# Substitutions in a minibinder against RimM

The target is ribosome maturation factor RimM from Balneolales: MIKKTPPGLSELGKVVKAQGTRGGLLIEVFNPASVNELPELVYIRYPDKQWVPYRLSDVREHKSRSRNLFFVILEGISSRTEAESLRDLTLMTDQPVSAIEDEESSVAGYNVLRSDGSHIGVVSDILETPAYDILVIQAGEKQVLIPWVDQYVTDCDHTEEQVMTKNTLDLESLA

The starting binder has 73 residues: SRERRRRLQATIVAVYYYLGRDEDDSIEFAGDHLKDAMDEEGFSREELFRILRGAKSVSPEQLEELERYVDSL

Here is the predicted structure of the unmutated complex.
Amino acid sequence: MIKKTPPGLSELGKVVKAQGTRGGLLIEVFNPASVNELPELVYIRYPDKQWVPYRLSDVREHKSRSRNLFFVILEGISSRTEAESLRDLTLMTDQPVSAIEDEESSVAGYNVLRSDGSHIGVVSDILETPAYDILVIQAGEKQVLIPWVDQYVTDCDHTEEQVMTKNTLDLESLA
Amino acid sequence: SRERRRRLQATIVAVYYYLGRDEDDSIEFAGDHLKDAMDEEGFSREELFRILRGAKSVSPEQLEELERYVDSL
Repeated sequence: MIKKTPPGLSELGKVVKAQGTRGGLLIEVFNPASVNELPELVYIRYPDKQWVPYRLSDVREHKSRSRNLFFVILEGISSRTEAESLRDLTLMTDQPVSAIEDEESSVAGYNVLRSDGSHIGVVSDILETPAYDILVIQAGEKQVLIPWVDQYVTDCDHTEEQVMTKNTLDLESLA
Repeated sequence: SRERRRRLQATIVAVYYYLGRDEDDSIEFAGDHLKDAMDEEGFSREELFRILRGAKSVSPEQLEELERYVDSL
């Protein structure tokens, strides 16, 4: 038995987690054709192998440099318990799939600078989380964790091998 | 342990990120993350909020709202 994508549907993304108390969901969008405008209708494959359609509403982008995340409401999903039951399930769409794929960028070994140009440390690792990636910065004997998001990372200069950051004092104090 | 300390650090960093987004649902995102961390990683509420009270980027008003939200879950 072939249990692949149903005819006429393509992978949109997945449910990351329930969000809030009234059925909201954080979703990740993998389909490049959908990143700029989500479809009105999505399909979720339940464990019993049914593809159930839901109309999206209340869509808000949750910006990340490494993930295309959105807060959404699915019509008919109105409680946190219902939303939690959808965790990790695949979202499908009847829209065309783009052939364009994102390239991974590596910043391992880059110098990390504060907004005033002073040195924090060197990127030693990248931790993946459901919501974003975290830069692990070796700063002497301490490790500083900086979410790879616009709030903290202002630029990645691949020529100079530098990551520029802002607002990092509280993050540094945790180390 | 070193691994527990790193997971704690990652948890708090996420809360700082969500609180700093300056959006209507910032408290809900931050609070949901804290609840997940307490439920899944076993971090205590007191431990987490002790650290958050020391942060420069978190206002007393945000802390009060966050505690109220987490307690409601």

The site includes target strand residues Tyr132, Gln143, Leu145 and Pro147, loop residues Val149 and Gln151, and helical Asp170, Leu171 and Leu174. None of these binders has been made or tested; structures and binding effects alike are predictions. Each variant modifies the template, the best design so far. Substitutions are always in the binder.

## Variant 1

Q: In helix 1, Gln9 hydrogen-bonds to the target's Gln143 backbone and lies against Leu145 and Leu174; Ala14 grazes target Tyr132. Do glutamine 9 to leucine and alanine 14 to valine weaken binding?

A: Yes, predicted binding is far weaker. Val14 meets Tyr132, but Leu9 loses most of its packing, and its side chain cannot hydrogen-bond, a plausible cost.

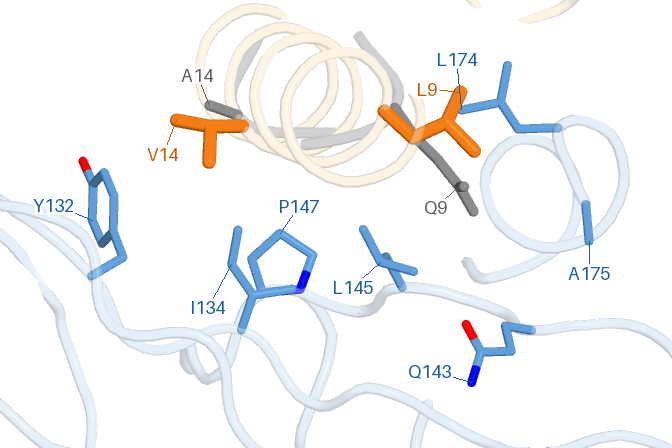
Positions 9 and 14 change to leucine and valine near target Tyr132, Gln143 and Leu145, with old side chains gray, new ones orange and the target blue. Each close-up shows one of several predicted models, with close polar atoms joined by dashes; the text counts only contacts that most of the models share.

## Variant 2

Q: Neither loop residue Glu23 nor helix 2's His33 holds a steady target contact. Are glutamate 23 to aspartate and histidine 33 to glutamine favourable?

A: Yes, the prediction improves, and this becomes the template. Asp23 only brushes target Arg60, and Gln33 target Lys17 and Gln19. Binder Arg6 trades packing on target Val136 for a hydrogen bond to Gln143, so the benefit may be indirect.

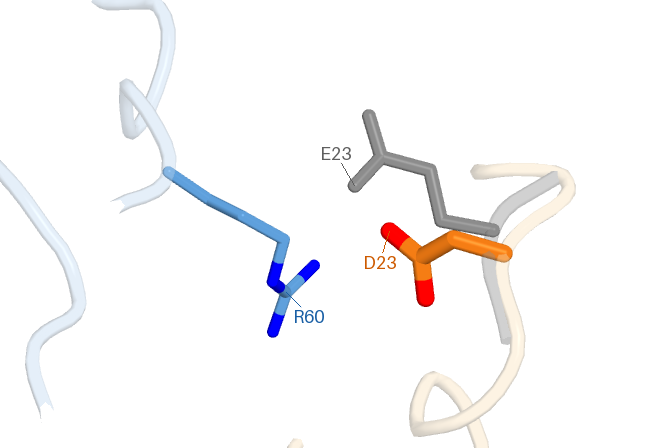
Glutamate 23 to aspartate, with target Arg60.

## Variant 3

Q: In helix 1, Tyr16 rests on target Asp170, Leu171 and Leu174, while Tyr18 packs against and hydrogen-bonds to target His62. Should tyrosine 16 to histidine and tyrosine 18 to tryptophan go forward?

A: No, they seem to undermine modelled binding severely. His16 gains a backbone hydrogen bond with target Tyr152 but loses Leu174, perhaps being too small. Trp18 keeps only its packing. Either loss could matter.

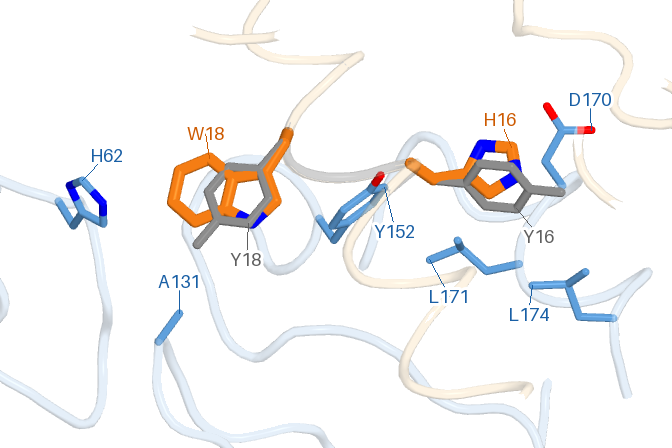
Histidine replaces Tyr16 and tryptophan replaces Tyr18, near target His62, Leu171 and Leu174.

## Variant 4

Q: Helix 1's Ala14 and Gly20 skim target Tyr132 and Gln151, respectively. What are alanine 14 to arginine and glycine 20 to alanine likely to do?

A: Greatly diminish predicted binding. No reliable bound arrangement emerges. Both add bulk near the target, so crowding is possible.

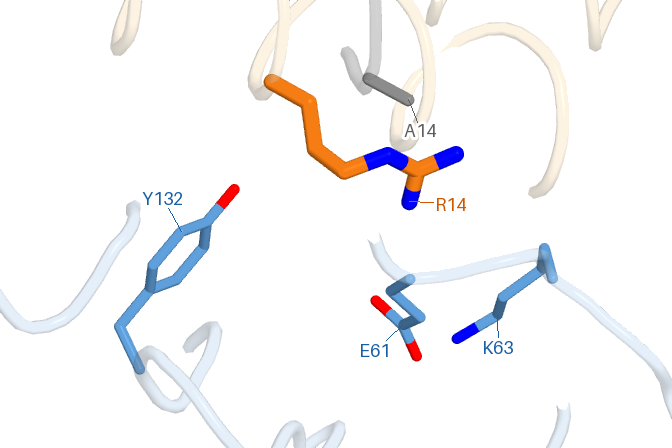
Alanine 14 to arginine, with target Glu61, Lys63 and Tyr132.

## Variant 5

Q: In helix 1, Arg5 grazes target Leu174. Tyr17 lies against target Tyr132, Val149, Gln151 and Tyr152, with a backbone hydrogen bond to Gln151. Is arginine 5 to leucine with tyrosine 17 to asparagine an upgrade?

A: No, a large predicted downgrade. The binder's placement becomes uncertain. Losing the well-packed ring is the likelier cause, though neither substitution is isolated.

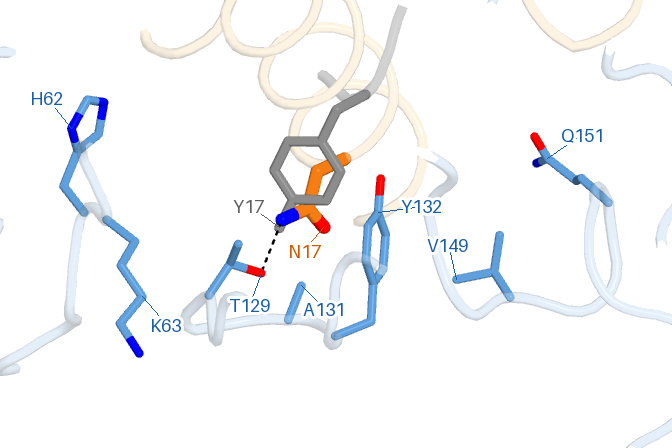
Tyrosine 17 to asparagine, with target Tyr132, Val149 and Gln151.

## Variant 6

Q: In the binder's loops, Asp25 forms a salt bridge with target Arg60, and Ala55 brushes target Asp170. What follows from aspartate 25 to leucine and alanine 55 to serine?

A: Sharply reduced binding is predicted. Leu25 packs against target Arg60 and Phe71, and Ser55 hydrogen-bonds to Asp170. Losing the charge pair may hurt, but binder Asp24 takes over that role, so the contacts leave the drop largely unexplained.

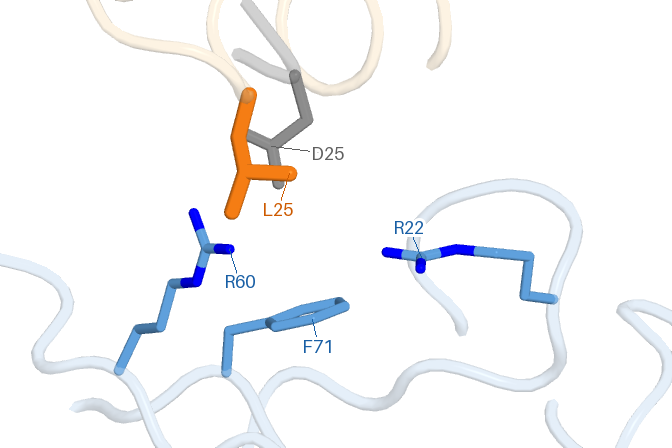
Aspartate 25 to leucine, with target Arg60 and Phe71.

## Variant 7

Q: In helix 1, Ile12 contacts target Leu174, and Ala14 skims target Tyr132. Do isoleucine 12 to valine and alanine 14 to leucine make a poorer binder?

A: Yes, it is predicted to bind less well. Val12 keeps Leu174, and Leu14 reaches target Tyr132, Ile134 and Pro147. More contact need not mean better fit: every enlargement of Ala14 so far accompanies a decline, suggesting limited room.

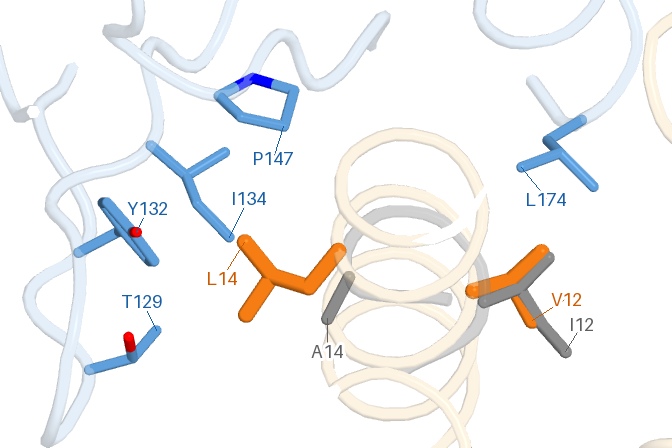
Leucine replaces Ala14 and valine replaces Ile12, near target Tyr132, Ile134 and Leu174.

## Variant 8

Q: Tyr17 sits against target Tyr132, Val149, Gln151 and Tyr152, and loop residue Lys56 makes a backbone hydrogen bond with target Asp170. Could you say whether tyrosine 17 to arginine and lysine 56 to arginine are favourable?

A: They are strongly unfavourable in the prediction. Arg56 keeps its bond and adds target Leu169. Arg17 reaches target Pro147 and the Lys63 backbone but stops packing against Gln151 and Tyr152. A flexible, charged chain probably replaces a ring poorly on this largely nonpolar patch.

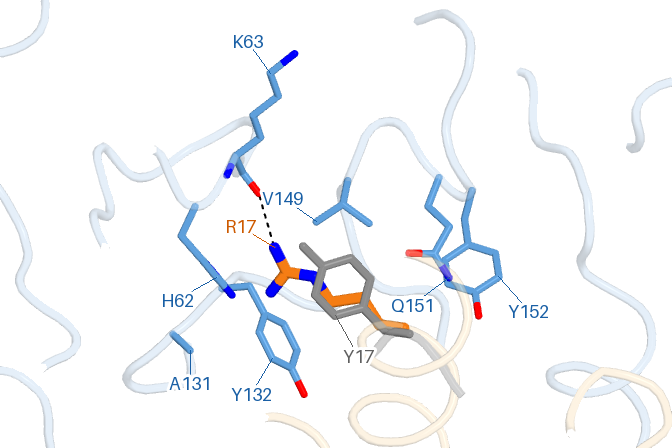
Tyrosine 17 to arginine, with target Lys63, Tyr132 and Val149.

## Variant 9

Q: Helix 1's Val13 rests on target Pro147 and Leu171, and helix 2's Glu28 forms a salt bridge with target Arg22. Should valine 13 to leucine and glutamate 28 to aspartate be kept?

A: No, modelled binding suffers. Leu13 adds target Ile134 and Leu145, but binder Tyr17 loses its bond with target Gln151, and the shorter Asp28 loses the salt bridge. Either loss might outweigh the added packing.

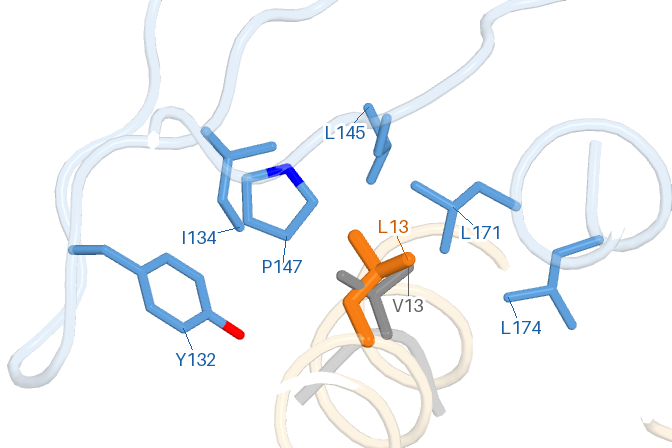
Valine 13 to leucine, with target Ile134, Leu145, Pro147 and Leu171.

## Variant 10

Q: Val13 touches target Pro147 and Leu171, and Tyr17 spans target Tyr132, Val149, Gln151 and Tyr152. What might valine 13 to isoleucine and tyrosine 17 to phenylalanine do?

A: Likely little: predicted binding is similar, and the template stays. Ile13 adds target Leu145 and Leu174, while Phe17 keeps only Tyr132 and Val149. The ring seems more important than its hydroxyl, although gains and losses may cancel.

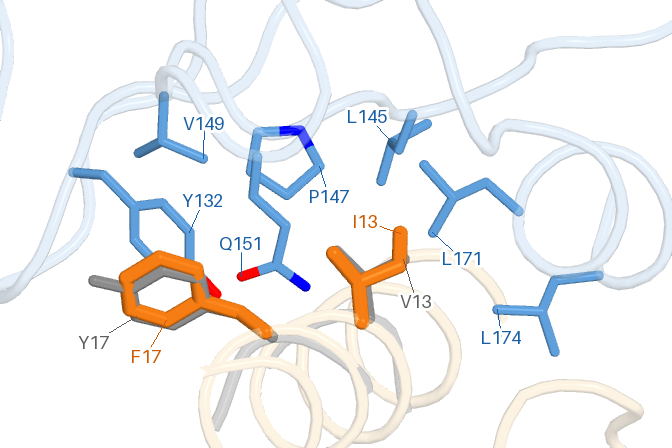
Phenylalanine replaces Tyr17 and isoleucine replaces Val13, near target Tyr132, Pro147 and Val149.

## Variant 11

Q: Helix 2's Phe29 lies against target Gln19 and Phe71, and Lys56 has its backbone bond with target Asp170. Is phenylalanine 29 to methionine with lysine 56 to glutamine an upgrade?

A: Yes, a predicted upgrade, and the new template. Met29 keeps only Gln19, Gln56 preserves the backbone bond, and binder Leu73 now meets target Arg80. These contacts do not clearly explain the gain.

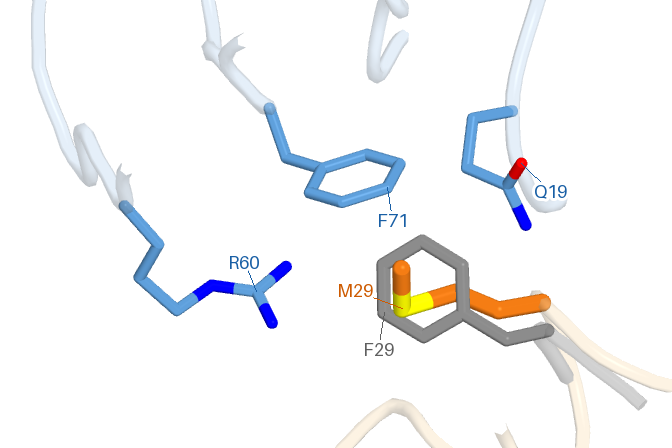
Phenylalanine 29 to methionine, with target Gln19 and Phe71.

## Variant 12

Q: Ile12 leans on target Leu174, while helix 2's Glu41 has no lasting target contact. What is the consequence of isoleucine 12 to methionine and glutamate 41 to aspartate?

A: Enhanced binding is predicted, and both enter the template. Met12 keeps Leu174, Asp41 stays unengaged, and binder Met29 and Asp32 let go of the target around Gln19. Flexible methionine may fit Leu174 better, but its contribution is not isolated.

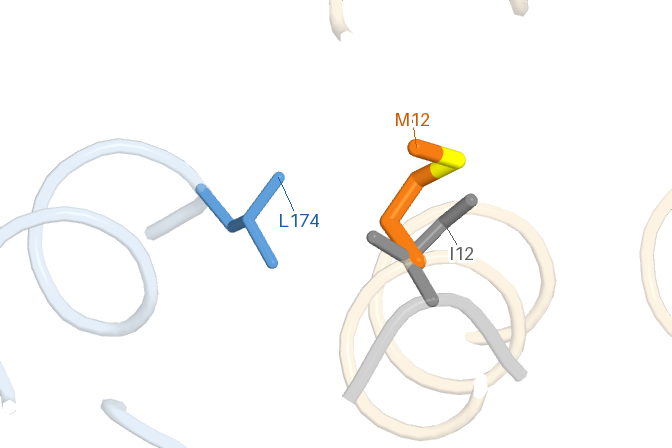
Isoleucine 12 to methionine, with target Leu174.

## Variant 13

Q: Gln9 bonds to the target's Gln143 backbone and packs against Leu145 and Leu174; Gln33 has no steady partner. Do glutamine 9 to phenylalanine and glutamine 33 to methionine weaken binding?

A: Yes, greatly, according to the prediction. The binder shifts, and Met33 remains unengaged. Phe9 touches target Leu174 and Ala175 but loses Leu145 and the hydrogen bond, which may help position helix 1.

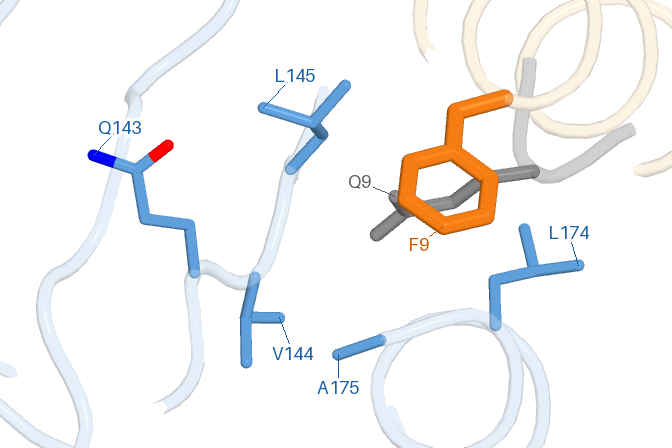
Glutamine 9 to phenylalanine, with target Gln143, Leu174 and Ala175.

## Variant 14

Q: Gln9 holds target Gln143, Leu145 and Leu174, while Arg21, also in helix 1, grazes target Gln151. Would glutamine 9 to arginine and arginine 21 to glutamate be favourable?

A: No, the prediction is far worse. The binder moves, and Glu21 hydrogen-bonds to Gln151, but Arg9 retains only Leu174. Leucine, phenylalanine and arginine all lose the Gln143 bond, suggesting that glutamine's length and amide suit this spot.

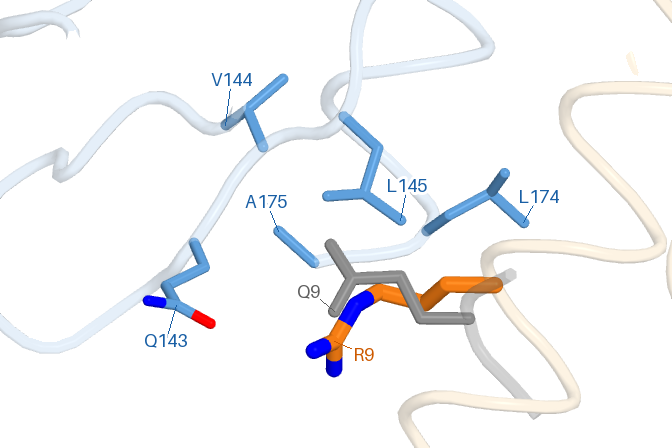
Glutamine 9 to arginine, with target Gln143, Leu145 and Leu174.

## Variant 15

Q: Helix 1's Arg6 now only brushes target Leu127 and Gln143, and helix 2's Asp32 has no stable contact. Should arginine 6 to tyrosine and aspartate 32 to methionine go forward?

A: They look optional: predicted binding hardly changes, and the template stays. The binder shifts, but neither new residue engages the target steadily, so both positions appear peripheral.

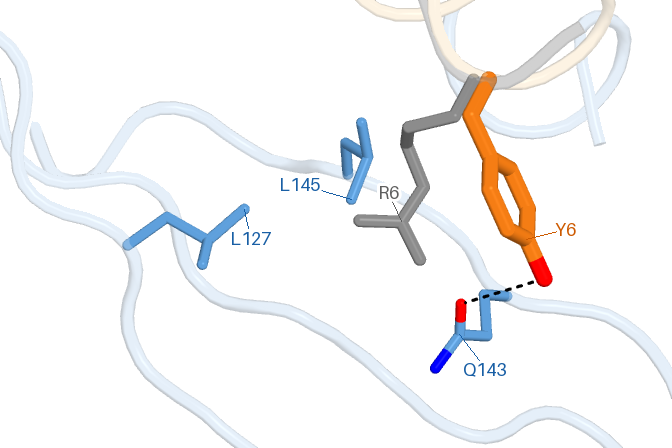
Arginine 6 to tyrosine, with target Leu127 and Gln143.

## Variant 16

Q: Asp23 has no steady partner, and Gln56 makes the backbone bond with target Asp170. What are aspartate 23 to lysine and glutamine 56 to histidine likely to do?

A: Almost nothing to predicted binding, so neither is kept. Lys23 stays unengaged, and His56 adds packing against target Leu169 and Asp170. The bond survives every side chain tried here, as expected of a backbone interaction.

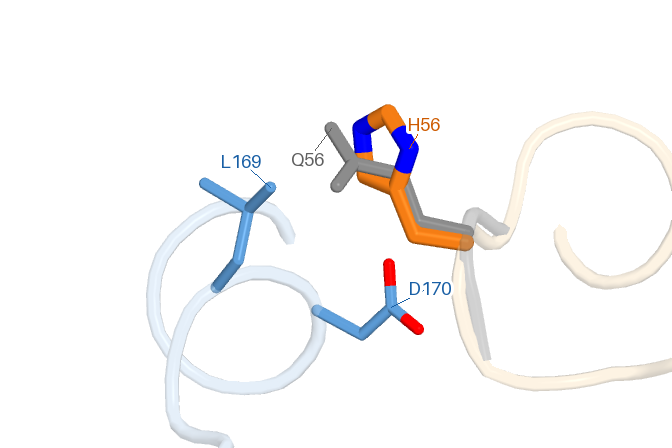
Glutamine 56 to histidine, with target Leu169 and Asp170.

## The final design

Variant 12 is best overall, with a confidently modelled interface and far better predicted binding than the start. It carries Met12, Asp23, Met29, Gln33, Asp41 and Gln56: SRERRRRLQATMVAVYYYLGRDDDDSIEMAGDQLKDAMDEDGFSREELFRILRGAQSVSPEQLEELERYVDSL

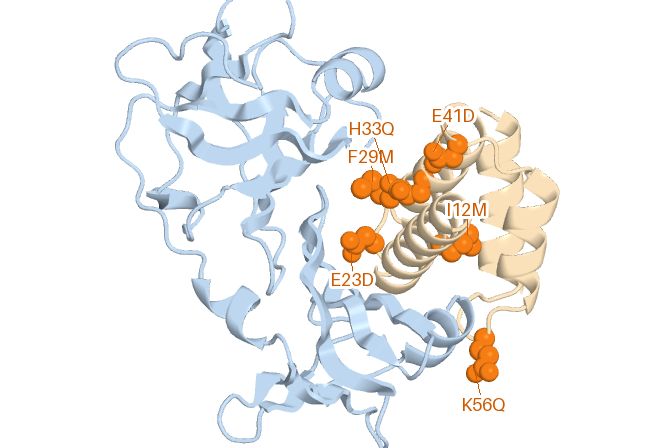
The final complex, with the target pale blue, the binder pale orange and substituted side chains as orange spheres.

## What this target wants

The predictions favor an interface carried by binder helix 1. Gln9 supplies an amide for the target's Gln143 backbone. Met12 and Val13 offer nonpolar side chains to target Leu174, Pro147 and Leu171. Large rings suit position 16, over target Asp170, Leu171 and Leu174, and position 17, against target Tyr132 and Val149. Binder loop residues 56 and 57 hold target Asp170 through backbone hydrogen bonds, with a further bond from Ser57.

Because substitutions come in pairs, individual effects remain inferences. Still, the predictions argue against replacing Gln9, enlarging Ala14, shrinking Tyr16, removing the ring at position 17, or adding contacts at the expense of existing hydrogen bonds and salt bridges.